Tuning a nanobody against a pentapeptide repeat protein

The surface this nanobody covers is a stretch of loops near the amino terminus of a pentapeptide repeat protein from Methylococcus. Leucines, a valine and an alanine provide a nonpolar patch, with aspartates, a lysine and an arginine around it.

The target sequence is: MDVKKDLEKADLPGADLAYVDLSKGNLESANLPRADLRGADLRRADLSRANLSKADLSGAYLYGADLNGADLSGVKGADLENAITTRATTCPNKKPGPCRRDDWY

The starting nanobody, numbered sequentially rather than by an antibody scheme, is: EVQLVESGGGLVQPGRSLTLSCAASGFTFSKYFSGWYRQAPGKQRELVAAIYKEAELYADSVKGRFTISRDNAKNSIYLQMNSLRPEDTALYYCAALGTGSVPSTYWGQGTQVTVSS

Predicted complex (target, then binder):
Amino acid sequence: MDVKKDLEKADLPGADLAYVDLSKGNLESANLPRADLRGADLRRADLSRANLSKADLSGAYLYGADLNGADLSGVKGADLENAITTRATTCPNKKPGPCRRDDWY
Amino acid sequence: EVQLVESGGGLVQPGRSLTLSCAASGFTFSKYFSGWYRQAPGKQRELVAAIYKEAELYADSVKGRFTISRDNAKNSIYLQMNSLRPEDTALYYCAALGTGSVPSTYWGQGTQVTVSS
């Protein structure tokens, strides 16, 4: 495990993380409500059970990101096409996952 | 009273190195998500590098060239900037971001880095 990208259970509401490289990072159960993640690289990151409610994910790269159990309620701008969402995920429209394109808004 | 004091900025030629320093007083840096942000004219402020517990994070544009470090005994963070490019020209701010368990976010006044021939 790469400890340099390990933010497991980090408590960072409103964090300014635009354009950060968190690819393959561990953000399991991280608390990031209202975080600014515009343009962040989250490819293949573990975001399982993370709180991303109301975060700005505009332009973020989410290919292969694990969003199982994540709270995406009110998230802005996320492209979830190639992210992993499940019945435990809360989609941006606040409905349970898997998050289909109609649920991104 | 809380203070963040940045130093180490300057004018350098492309390809050269600089080290930025930030000393904190009035709070303990190691309890915060701490790092360096930069803002170039006409652009939004962006994260450059941050350190939190054992994690070190970098913007895509600087990874492999910049290294963040923290010295807890001196209550300070540092940014080693190697292979500097003109696009690294910006005002660099030291910051400590509040969490759910620690008080407010703190910002320094900034130190200018200019990379030019």
């Amino acid at each position: 495990m790469d400890v340099k990208k390990d933010l497991e259970k980090a408590d960072l509401p409103g964090a300014d993380l635009a354009y950060v490289d968190l690819s393959k990072g561990n953000l399991e159960s991280a608390n990031l409500p209202r975080a600014d993640l515009r343009g962040a690289d989250l490819r293949r990151a573990d975001l399982s059970r993370a709180n991303l409610s109301k975060a700005d994910l505009s332009g973020a790269y989410l290919y292969g990101a694990d969003l199982n159990g994540a709270d995406l309620s009110g998230v802005k701008g996320a492209d979830l096409e190639n992210a992993i969402t499940t019945r435990a995920t809360t989609c941006p429209n606040k409905k349970p996952g898997p998050c289909r394109r109609d649920d991104w808004y | 009273e809380v203070q963040l004091v940045e130093s180490g900025g300057g004018l350098v030629q492309p390809g050269r190195s600089l080290t930025l320093s930030c000393a904190a007083s009035g709070f303990t840096f190691s309890k915060y998500f701490s790092g360096w942000y930069r803002q170039a004219p006409g652009k939004q402020r962006e994260l450059v590098a941050a350190i939190y517990k054992e994690a070190e994070l970098y913007a895509d544009s600087v990874k492999g060239r910049f290294t963040i470090s923290r010295d807890n005994a001196k209550n300070s963070i540092y940014l080693q900037m190697n292979s500097l490019r003109p696009e690294d020209t910006a005002l660099y701010y030291c910051a400590a971001l509040g969490t759910g368990s620690v008080p407010s976010t703190y910002w320094g006044q900034g130190t200018q880095v200019t990379v030019s021939s």

Every structure and outcome here is a computed view of the interface, and none comes from the bench.

At the start, the binder's Phe33 in CDR1 lies against target Leu12 and Leu17. In CDR2, Tyr52 covers target Leu7 and Ala10, Leu57 meets target Leu7, Val20 and Leu22, and Glu56 and Tyr58 form backbone hydrogen bonds with target Lys4 and Asp21. CDR3 reaches target Asp11 through Thr99 and Gly100.

The variant carrying Y52W, A55W and G100K is predicted to bind far less tightly than the starting design. It cannot be placed reliably on the target, so there are no new contacts to read. Two tryptophans may crowd CDR2 near target Leu7, though the lysine could also disturb the backbone bond to target Asp11.

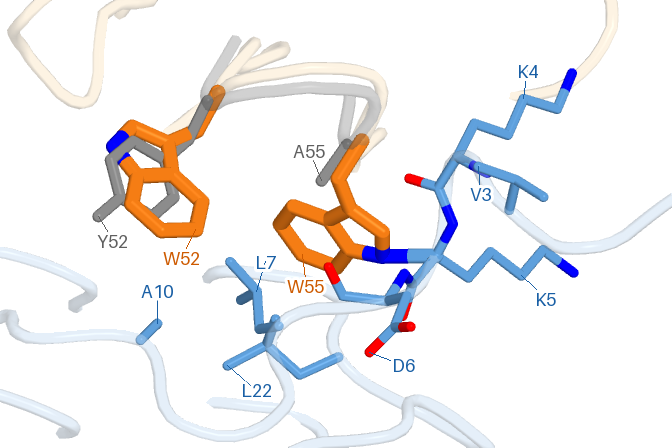
A55W and Y52W near target Lys4, Leu7 and Ala10, with old side chains gray, new ones orange and target residues blue. Dashes in these pictures mark polar contacts in a single prediction; only those that persist from model to model count as bonds in the text.

Honestly, the A55K and T99M variant looks like a large step backward in the prediction. Binder Ala55 only grazes the target around Lys4 and Leu7, while Thr99 rests against target Asp11. With both lengthened, no convincing complex emerges. A lysine beside target Lys4 could be repelled, and methionine offers an aspartate no hydroxyl.

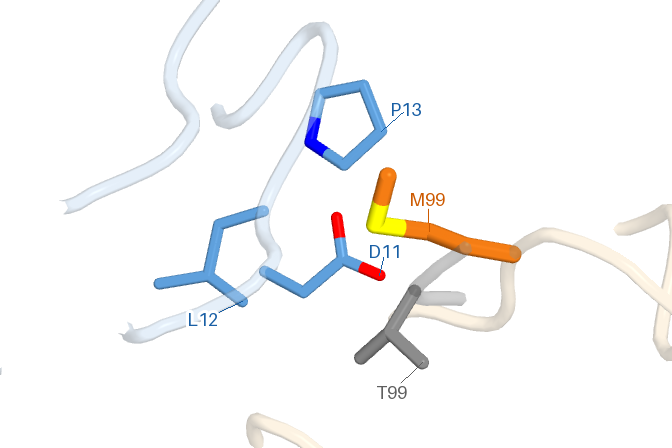
T99M beside target Asp11, Leu12 and Pro13.

Following F33I, A55Q and L97R, predicted affinity falls sharply from that of the starting design, and the binding mode becomes uncertain. Isoleucine removes the flat ring lying against target Leu12 and Leu17, a plausible cost. Binder Leu97 skims target Asp16, so arginine might seem to offer a salt bridge, but any such benefit fails to rescue the combination.

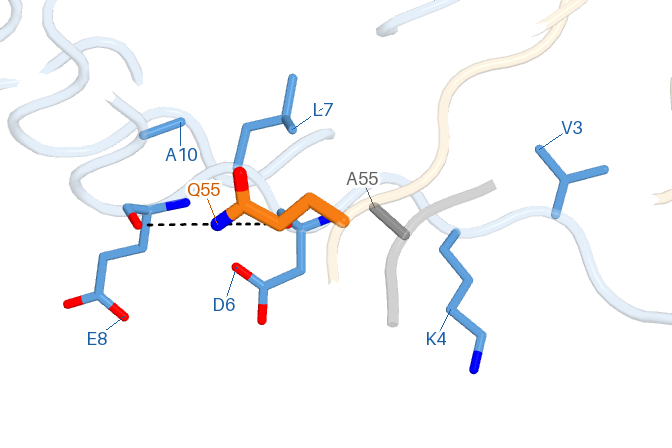
A55Q near target Val3, Lys4, Asp6 and Leu7.

Next come E54S and S104A, and this binder is predicted to hold about as strongly as the starting design, which stays in place. Binder position 54 brushes target Lys4 as either glutamate or serine, and position 104 has no lasting contact either way. The glutamate's charge apparently contributes little.

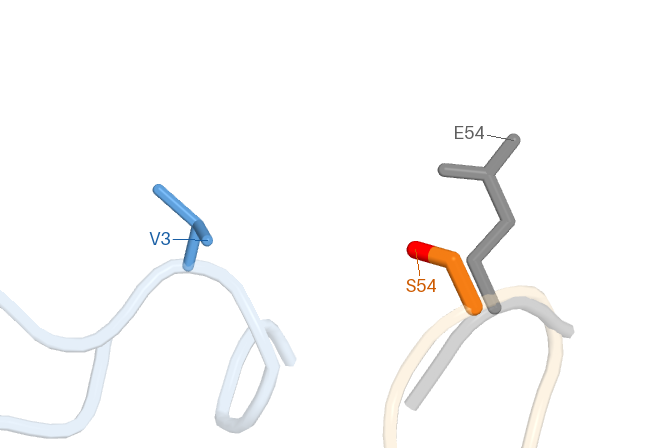
E54S beside target Val3.

Together, G98S, G100S and P103T are favorable for predicted binding, and this variant becomes the best design so far. The new Thr103 meets target Pro13, as does binder Thr99, and binder Leu97 settles against target Leu12. Neither serine holds a steady contact, and the backbone bond from position 100 to target Asp11 is gone. I read this as CDR3 resettling onto nonpolar surface, with no single replacement to credit.

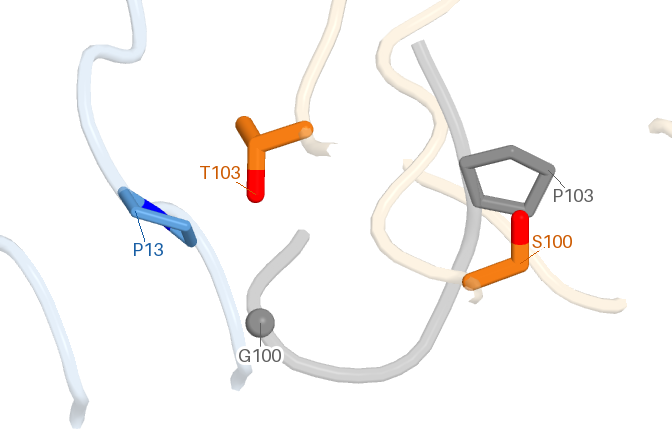
G100S and P103T with target Pro13.

With F33L, A55W and A59V, modelled binding comes out far weaker than for the best design so far, and the nanobody has no dependable placement. Binder Ala55 by now touches target Leu7, and Ala59 lies just off target Tyr19 and Val20. Enlarging them may cause crowding, while leucine at 33 probably covers the target's leucines less well.

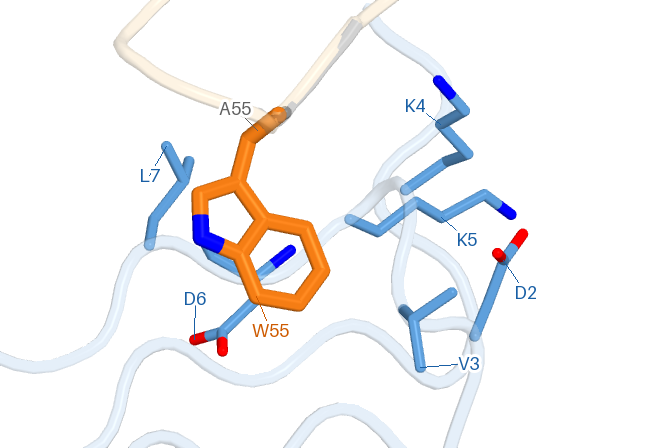
A55W beside the target stretch from Asp2 to Leu7.

The L97M, T99I and T103I variant is expected to bind much less tightly than the best design so far. Binder Met97 loses target Leu12, and Ile103 loses target Pro13. Ile99 still touches target Asp11 but gives up both the hydrogen bond to it and the Pro13 contact. Here a greasier loop makes less contact, which suggests that shape and polarity matter more than hydrophobicity.

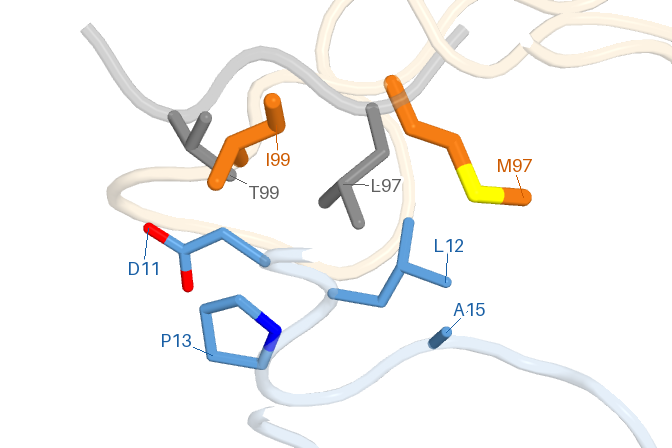
L97M and T99I near target Asp11, Leu12, Pro13 and Ala15.

The F33Y and Y52D variant looks, as computed, like a major setback, with no trustworthy docking. Both original rings face nonpolar target residues, Leu12 and Leu17 for one and Leu7 and Ala10 for the other. Burying a hydroxyl or a carboxylate there would probably mean shedding water without gaining a polar partner.

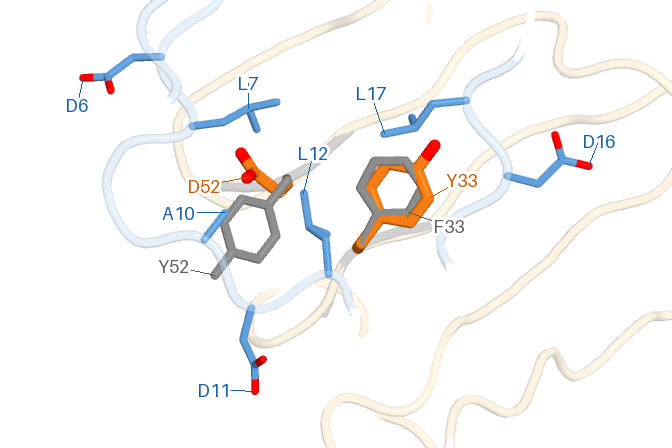
F33Y and Y52D near target Leu7, Ala10, Leu12 and Leu17.

After S98G and S104D, predicted affinity rises above that of the best design so far, and both are carried forward. The restored Gly98 lightly skirts target Asp11, Leu12 and Pro13, while Asp104 has no steady partner. Elsewhere, binder Phe33 gains target Leu7 and Ala55 gains target Lys5 and Asp6, although binder Leu47 loses target Leu17 and Thr99 loses target Pro13. The benefit seems indirect, perhaps a shift in seating.

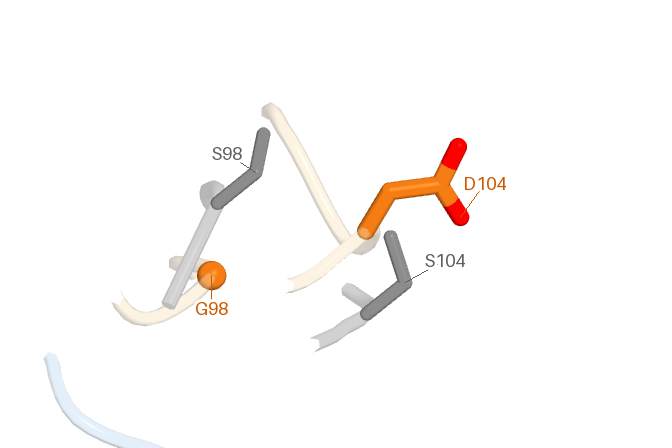
S98G and S104D, with no target residue close enough to draw.

Given T99G and S100G, the binder is predicted to hold far more weakly than the best design so far. In that design, binder Ser100 now hydrogen bonds to target Asp11 and Asn31, besides making a backbone bond to Asp11. Glycine keeps only the backbone bond, and Gly99 hardly reaches the aspartate. Lost side chains and a floppier loop could both contribute.

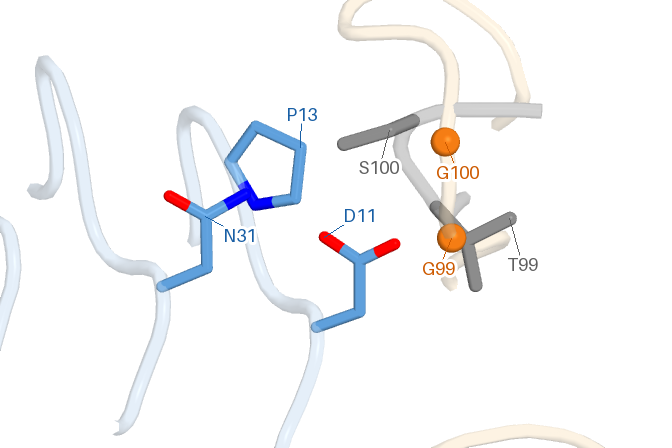
S100G and T99G near target Asp11, Pro13 and Asn31.

The pair F33I and L57I is strongly unfavorable for predicted binding and leaves the complex unresolved. Binder Phe33 spans target Leu7, Leu12 and Leu17, and Leu57 sits among target Lys5, Leu7, Val20 and Leu22. Isoleucine is also nonpolar, but it branches close to the backbone and may fit one or both sites poorly.

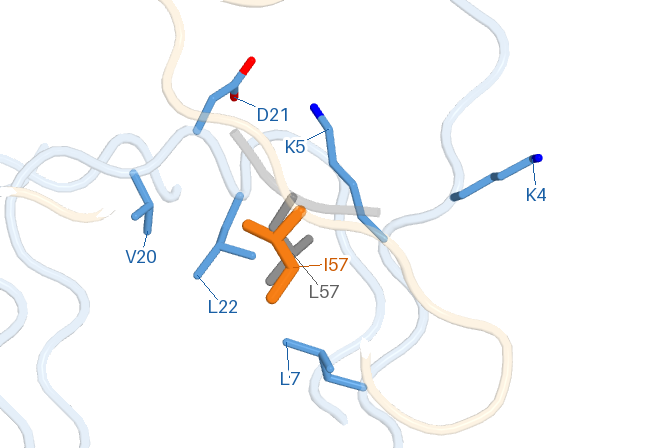
L57I among target Lys5, Leu7, Val20 and Leu22.

With Y52V, E54D and Y58N, computed binding ends up much weaker than for the best design so far, and no reliable orientation is found. Valine probably cannot cover target Leu7 and Ala10 as binder Tyr52 does. Tyr58 bonds to target Asp21 through its backbone, which asparagine could in principle do too, so its share is unclear.

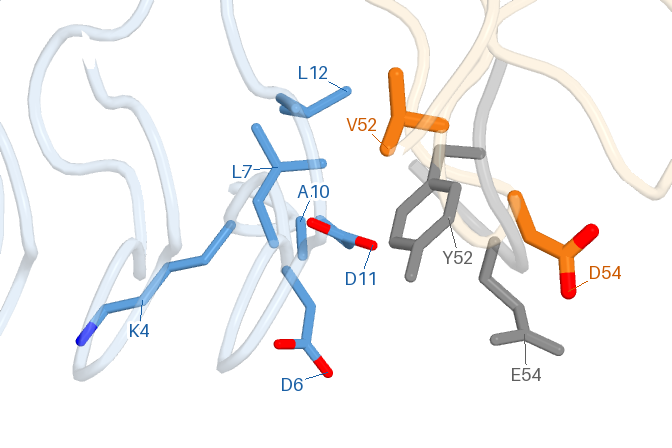
Y52V and E54D near target Lys4, Leu7 and Ala10.

The K31D, T103P and D104N variant is predicted to bind more tightly than the best design so far, and takes its place. None of these binder positions has a steady target contact before or after, Thr103 having already lost its hold on target Pro13. The contacts do not explain the gain, though the restored proline might stiffen CDR3.

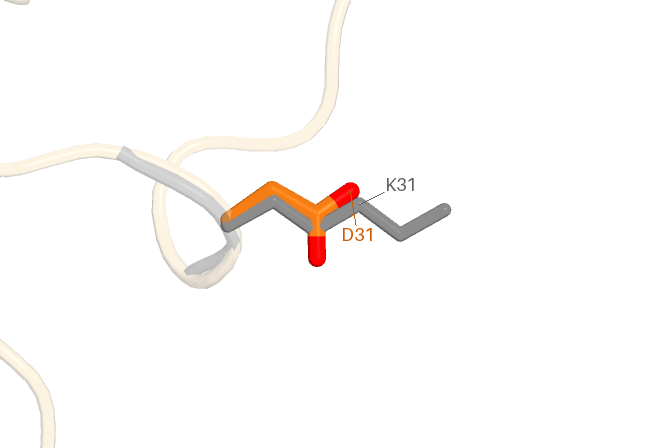
K31D, with no target residue close enough to draw.

Frankly, the S101G and V102S variant looks like a wash in the prediction, and it is not kept. Binder position 101 still just brushes target Asp11, and 102 remains without a steady partner. Binder Leu97 loses its contact with target Leu12 at no evident net cost, so that contact may be dispensable.

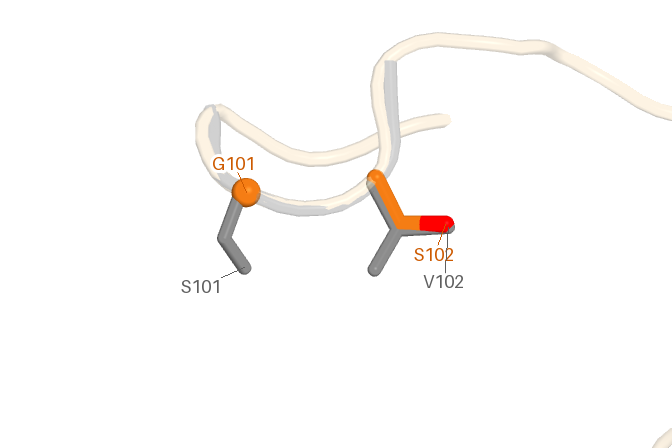
S101G and V102S, with no target residue near enough to show.

Following L97A, T99V and S100G, expected affinity drops steeply relative to the best design so far. Binder Ala97 no longer reaches target Leu12 and Ala15. Val99 stays against target Asp11, but Gly100 retains only a backbone bond there and loses target Asn31. Binder Phe33 also leaves target Leu7, and Ala55 leaves target Lys5 and Asp6, suggesting that CDR3 helps seat the other loops.

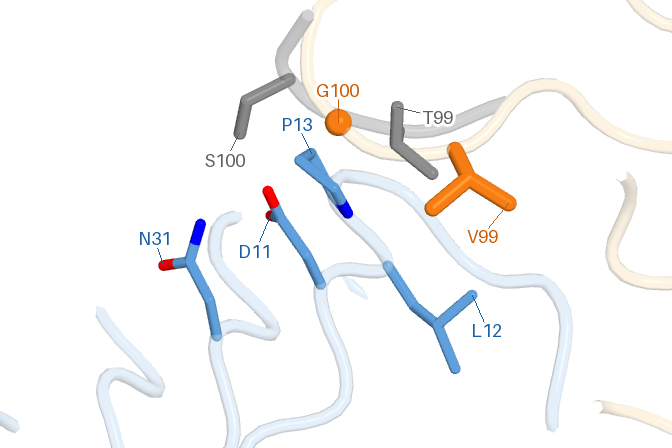
S100G and T99V near target Asp11, Leu12, Pro13 and Asn31.

Carrying F33I, E54Q and G98Y, the binder is modelled as binding far more weakly than the best design so far, without a credible bound position. It loses the ring that spans the target's leucines and puts a bulky tyrosine where Gly98 runs close to target Leu12 and Pro13. Either seems a likelier cause than the peripheral glutamine.

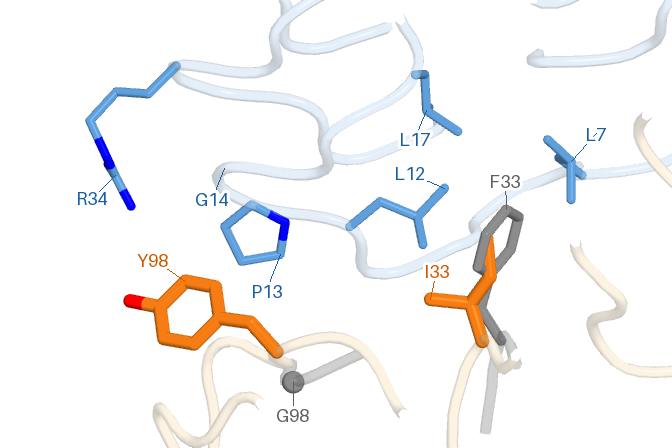
F33I and G98Y near target Leu7, Leu12, Pro13 and Leu17.

The combination of T99I and S101Y is very unfavorable for computed binding. Neither new side chain keeps steady contact with the target. Binder Ser100, though unchanged, loses its hydrogen bonds to target Asp11, and Leu97 comes off target Leu12. Bulkier neighbors apparently move the serine out of position.

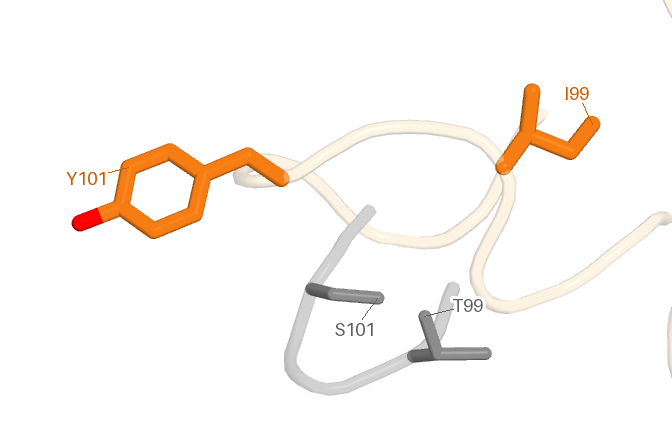
T99I and S101Y, with no target residue close enough to draw.

With F33L, E54D and S100G, predicted binding comes out far below that of the best design so far. Binder Leu33 keeps target Leu12 but misses Leu7 and Leu17, and the unchanged Leu57 loses target Lys5, Val20 and Leu22. Gly100 again keeps only its backbone bond, while Asp54 grazes target Lys4. Both the nonpolar core and the polar edge seem to loosen.

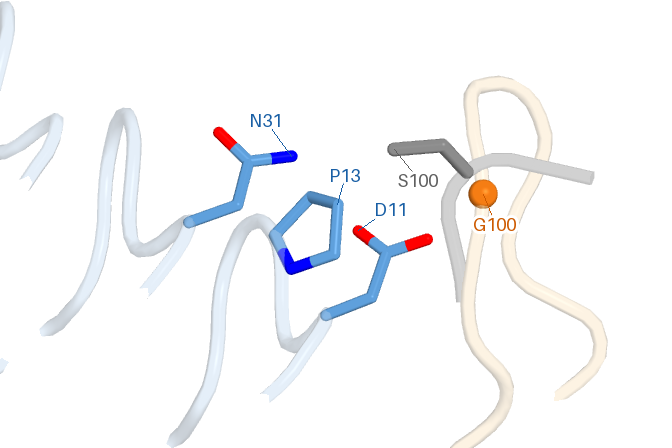
S100G near target Asp11, Pro13 and Asn31.

The E54S, T99V and S100G variant is predicted to bind far less tightly than the best design so far. Binder Val99 still touches target Asp11, but the serine's side-chain bonds vanish, and binder Phe33 and Ala55 lose the same contacts as when T99V and S100G last appeared together. Since E54S was tolerated earlier, suspicion falls on the two lost CDR3 hydroxyls, whose effects cannot be separated.

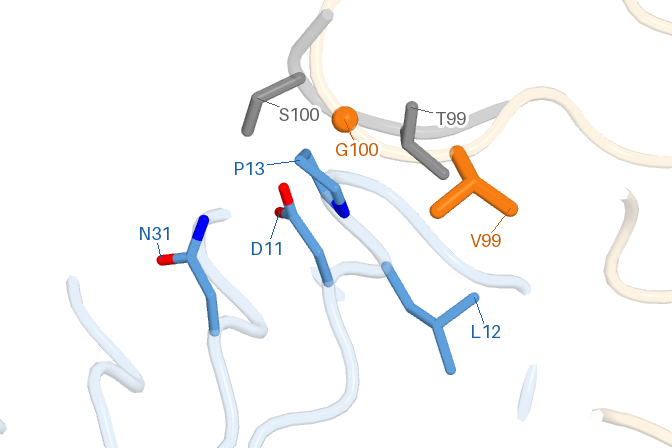
S100G and T99V beside target Asp11, Leu12, Pro13 and Asn31.

The best design overall is the one produced by K31D, T103P and D104N: EVQLVESGGGLVQPGRSLTLSCAASGFTFSDYFSGWYRQAPGKQRELVAAIYKEAELYADSVKGRFTISRDNAKNSIYLQMNSLRPEDTALYYCAALGTSSVPNTYWGQGTQVTVSS

With positions 98 and 103 back to their original residues, it differs from the start only by K31D, G100S and S104N. It is predicted to bind far better than the start, and its interface is modelled with confidence.

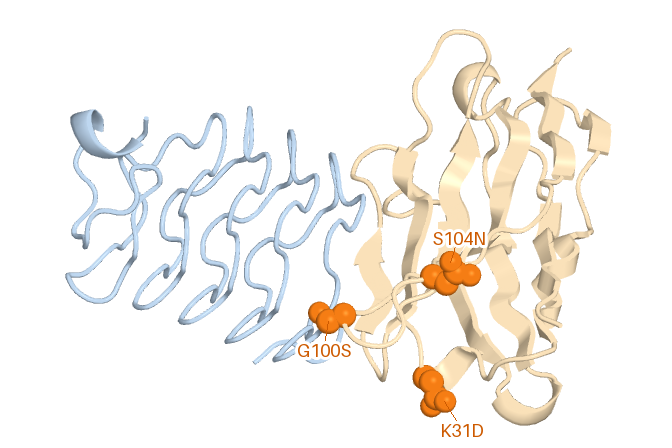
The final complex, with the target pale blue, the binder pale orange and the side chains that differ from the start as orange spheres.

On this target, the predictions favor well-shaped nonpolar cover for the leucine patch: binder Phe33 over target Leu7, Leu12 and Leu17, Tyr52 over target Leu7 and Ala10, Leu57 reaching target Val20 and Leu22, and a small Ala55 alongside. Around that core, binder Glu56 and Lys63 form salt bridges with target Lys4 and Asp21, and binder Tyr37 and Gln44 hydrogen bond to target Asp16 and Arg38, though none of these four was varied.

In CDR3, they favor small hydroxyl side chains, with Thr99 against target Asp11 and Ser100 bonding to target Asp11 and Asn31, next to Leu97 and Gly98. Binder positions with little direct contact, such as 31, 54, 102 and 104, leave room for change. The things to avoid are replacing the rings at 33 and 52, adding bulk at 55 or around 98 to 101, and stripping the hydroxyls from 99 and 100. Because the replacements always came in groups, these preferences are inferred from recurring patterns across the predicted variants.